The starting design was a 65-residue minibinder set against a phosphoribulokinase/uridine kinase domain-containing protein from Bacilli. All structures and binding effects described here were computed predictions, not laboratory measurements.

Target sequence: MINGKSPLVIAIAAISGGGKTTITKQLAQSLDNSRTLFFDDYDFKGPDDIVDWIENGGNPNEWNLAPLLKDLNLLLAEPLDFIMLDFPFSYEHSLVTEFIDFSVFVDTPLDIAMARRILRDFREGSTEDILVDMEIYISRGRQAYLHMLQTIKPTADIVIDGTLPARDIIHVIMNHLELKKGLDN

Starting binder: MSLSERFRGALSRKLERLAARGEFSASERAAVERAIERVEPDNTGDFFFGLPLEERLRHLLRRAR

The binder's first helix lay along an acidic target helix, covering its hydrophobic V132 and I136. Binder helix 3 brought F47, F48 and F49 against a largely nonpolar surface, while helix 4 reached target D121, D40 and D43.

## Variant 1: R62M

The first swap was R to M at position 62, in helix 4, where arginine only grazed target D41. Predicted binding was essentially unchanged, so the starting design stayed. Methionine brushed target D41 and D43, suggesting a position too peripheral to matter much.

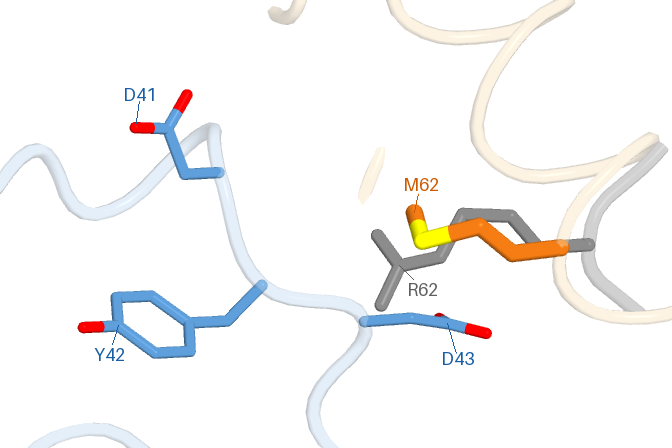
R62M near target D41, Y42 and D43, with the old side chain gray, the new one orange and target residues blue. Each close-up shows one of several predicted models, with close polar atoms joined by dashes; the discussion ignores those that don't recur across predictions.

## Variant 2: N43G

N to G at position 43 removed a loop side chain that lightly touched target D48, D49, I50 and R140. The prediction held level, and the swap was dropped. Glycine just reached target I50; apparently the asparagine had contributed little.

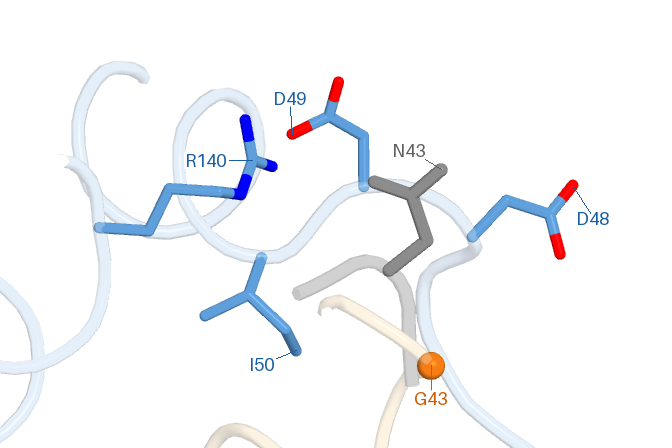
N43G beside target D48, D49, I50 and R140.

## Variant 3: P52H

The loop proline resting against target R120 came next, with P to H at position 52. A predicted loss followed. Histidine hydrogen-bonded to that arginine, but binder K14, G50 and H59 lost their hydrogen bonds to the target. Proline's rigidity may have kept the surrounding structure aligned.

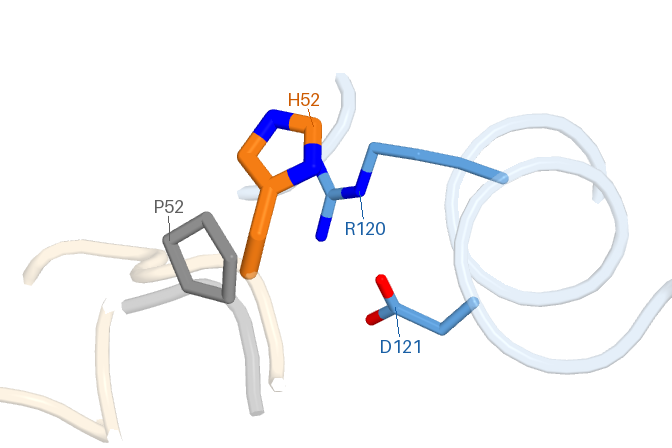
P52H with target R120 and D121.

## Variant 4: R6A

R to A at position 6 shortened a helix 1 residue that lay against target V132 and formed salt bridges with E128 and E135. The predicted loss was large. Alanine retained only the valine contact, pointing to the charge pairs as arginine's main contribution.

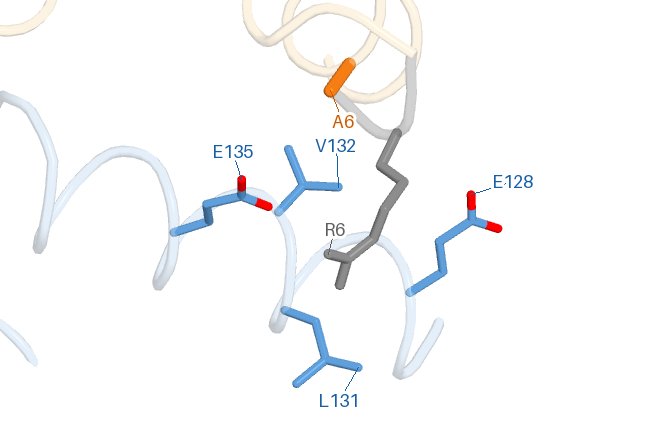
R6A among target E128, L131, V132 and E135.

## Variant 5: H59K

In helix 4, H to K at position 59 replaced a histidine hydrogen-bonded to the backbone of target D40. Neither gain nor loss was predicted, and histidine stayed. Lysine bonded to the backbone of target Y42 and leaned on D43, seemingly an even trade.

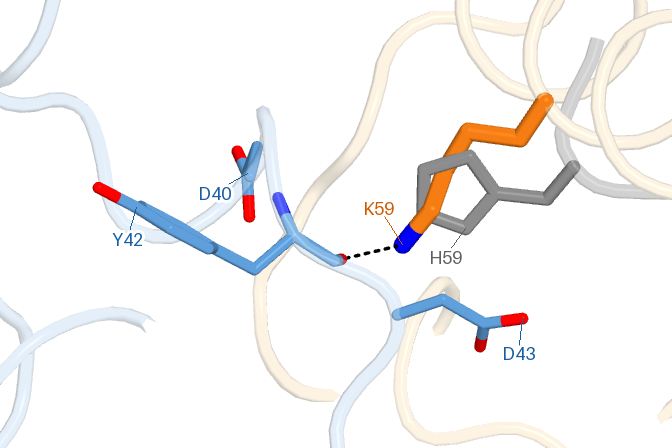
H59K near target D40, Y42 and D43.

## Variant 6: H59R

H to R at position 59 replaced the same histidine, with its bond to target D40. This brought a predicted gain and became the best design so far. Arginine hydrogen-bonded to the backbones of target D40 and Y42 and formed a salt bridge with D43. Its broad guanidinium group probably helped by combining bonds that histidine and lysine had made separately.

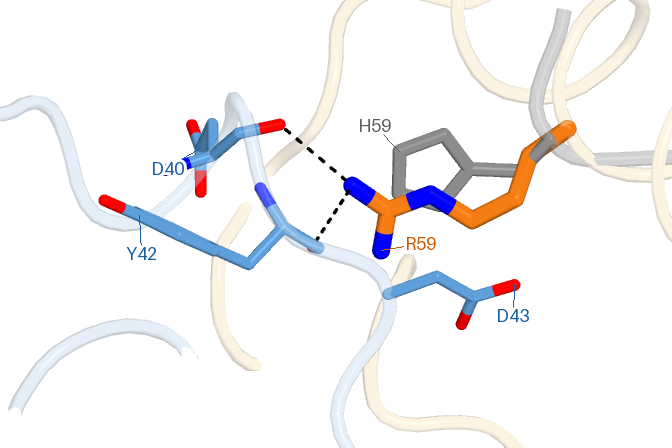
H59R near target D40, Y42 and D43.

## Variant 7: F48Q

With binder R59 carried forward, F to Q at position 48 removed a helix 3 ring nestled among target I50, W53, I54 and A144. The outcome was a predicted loss. Glutamine met target F39 and the Y42 backbone in a shifted pose, and binder F47 lost contact with target I136, G141 and Y145. The ring likely helped seat this helix.

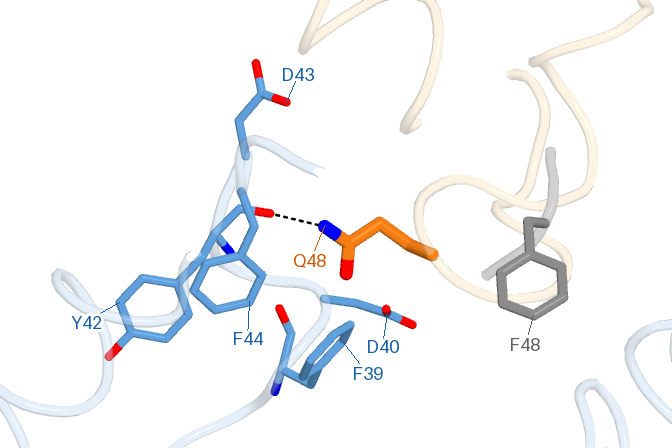
F48Q, with the old binder laid onto the new pose, near target F39, Y42 and F44.

## Variant 8: L3A

L to A at position 3 trimmed a helix 1 leucine lying against target E135 and I136. A large predicted loss resulted. Alanine made no lasting contact, presumably being too short to cover this patch.

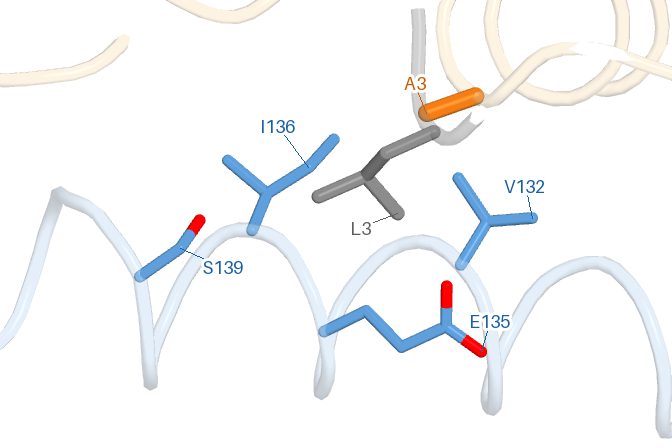
L3A opposite target V132, E135, I136 and S139.

## Variant 9: A10M

Further along helix 1, A to M at position 10 lengthened a residue that touched target D129. A gain was predicted, making this variant, with M10 and R59, the best design so far. Methionine kept that contact and reached target F122 and V132, probably filling nonpolar space that alanine had left open.

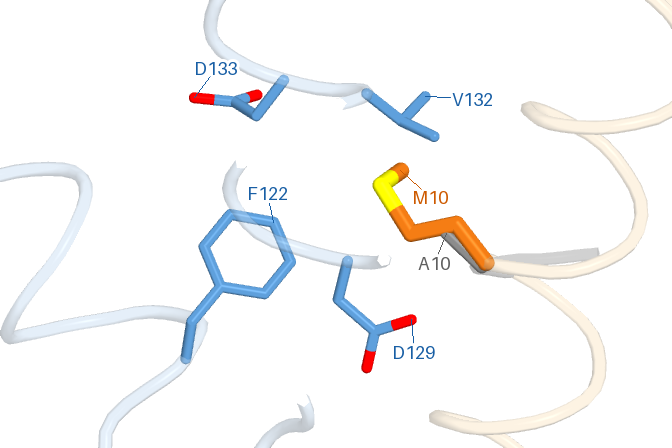
A10M among target F122, D129, V132 and D133.

## Variant 10: R63D

R to D at position 63 reversed a helix 4 charge that had paired with target D43. It produced a predicted loss. Two carboxylates now sat close together, so repulsion had likely replaced attraction.

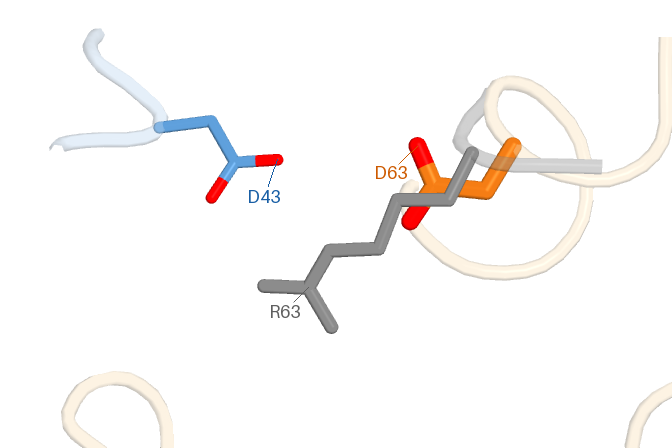
R63D facing target D43.

## Variant 11: R6Y

R to Y at position 6 put an aromatic ring where arginine had bridged target E128 and E135 and touched V132. The variant suffered a large predicted loss. It could not be placed reliably on the target, leaving tyrosine's contacts unknown. Together with the alanine result, this suggested that bulk could not substitute for positive charge.

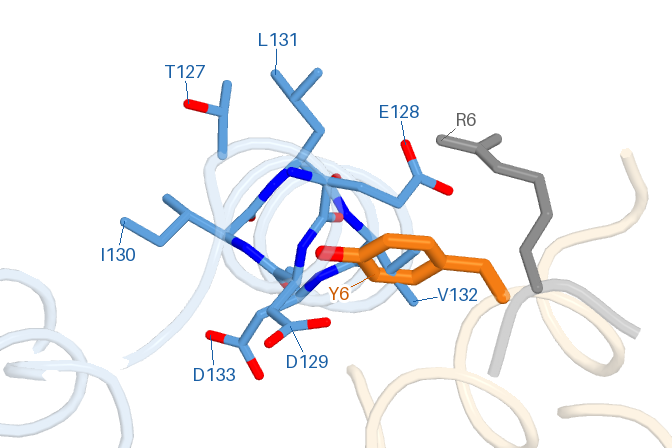
R6Y, laid onto the earlier design's pose, near target E128, D129, L131 and V132.

## Variant 12: N43F

N to F at position 43 revisited the loop asparagine, which by now touched target R140 and hydrogen-bonded to D49 and the backbones of I50 and V51. Predicted binding scarcely moved, so asparagine remained. Phenylalanine settled against target I50, I136, R140, G141 and A144, perhaps making up in nonpolar contact what it gave up in hydrogen bonds.

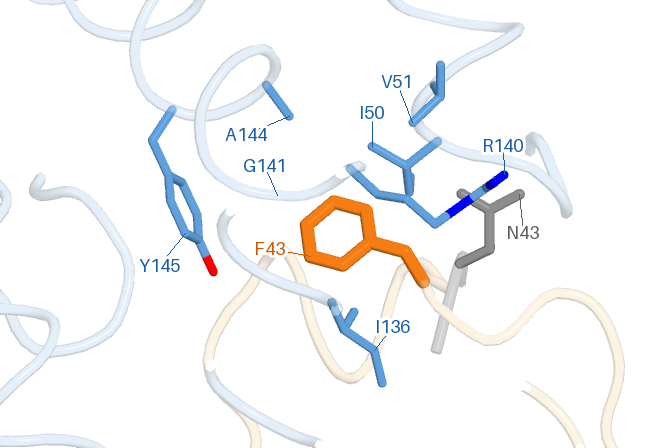
N43F among target I50, I136, R140, G141 and A144.

## Variant 13: R59I

R to I at position 59 exchanged the arginine engaging target D40, Y42 and D43 for a branched hydrocarbon. The prediction was a loss. Isoleucine found no stable partner, consistent with a site that favored the hydrogen-bond donors of histidine, lysine and especially arginine.

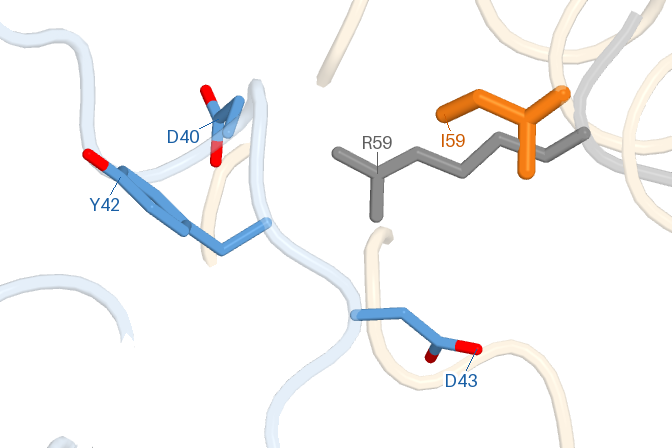
R59I near target D40, Y42 and D43.

## Variant 14: G45Y

In helix 3, G to Y at position 45 added a ring where glycine had skimmed target I50 and W63. This gave a predicted loss. Tyrosine contacted target F39, F44 and W63, but binder F48 and R59 no longer sat snugly against target Y145 and D43, respectively. Crowding was a possible cause, though the mixed contact changes did not settle it.

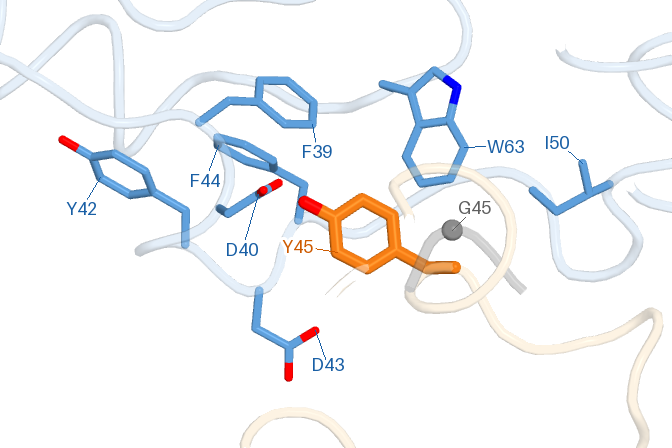
G45Y among target F39, F44, I50 and W63.

## Variant 15: R13A

R to A at position 13 cut back a helix 1 arginine that formed a salt bridge with target D129. A loss was predicted. Alanine hardly reached the aspartate, and binder R17, which paired with the same residue, apparently could not compensate.

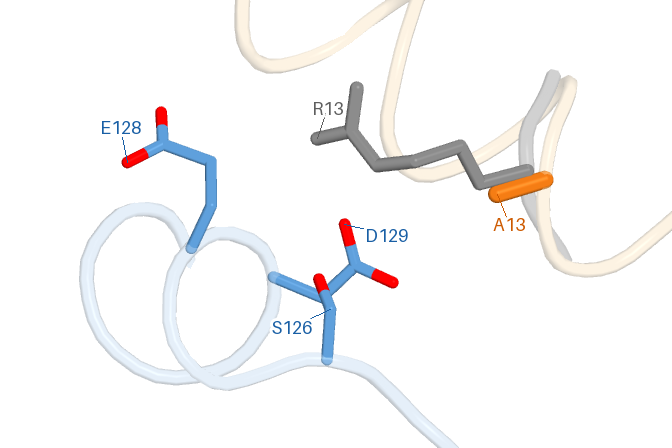
R13A beside target S126, E128 and D129.

## The final design

The best design overall was variant 9, which combined H to R at position 59 with A to M at position 10 for a large predicted gain over the start.

Final binder: MSLSERFRGMLSRKLERLAARGEFSASERAAVERAIERVEPDNTGDFFFGLPLEERLRRLLRRAR

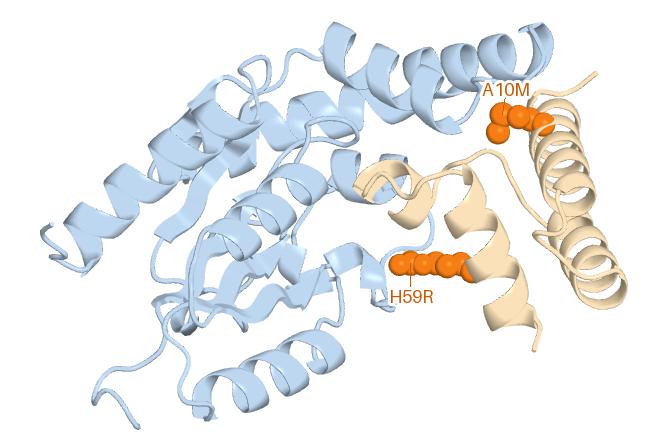
The final complex, with the target pale blue, the binder pale orange and binder M10 and R59 as orange spheres.

The predictions favored a binder that met this target's acidic residues with arginines and its nonpolar patches with substantial hydrophobic side chains. On helix 1, L3 and R6 mattered most: leucine covered target I136, and arginine spanned target E128 and E135. Binder M10 extended the nonpolar contact to target F122, while binder R13 paired with target D129. In the middle of the interface, the preferred binder residues were an aromatic F48, a small G45 and a rigid P52. On helix 4, arginines at 59 and 63 suited target D43, with the former also bonding to the nearby backbone.

Binder positions 43 and 62 tolerated the swaps tried, without benefit. The changes to avoid, by these predictions, were shortening L3, removing or reversing the charge at 6, 13, 59 or 63, making 48 polar, and introducing a bulky ring at 45 or 52, where new local contacts came with losses elsewhere.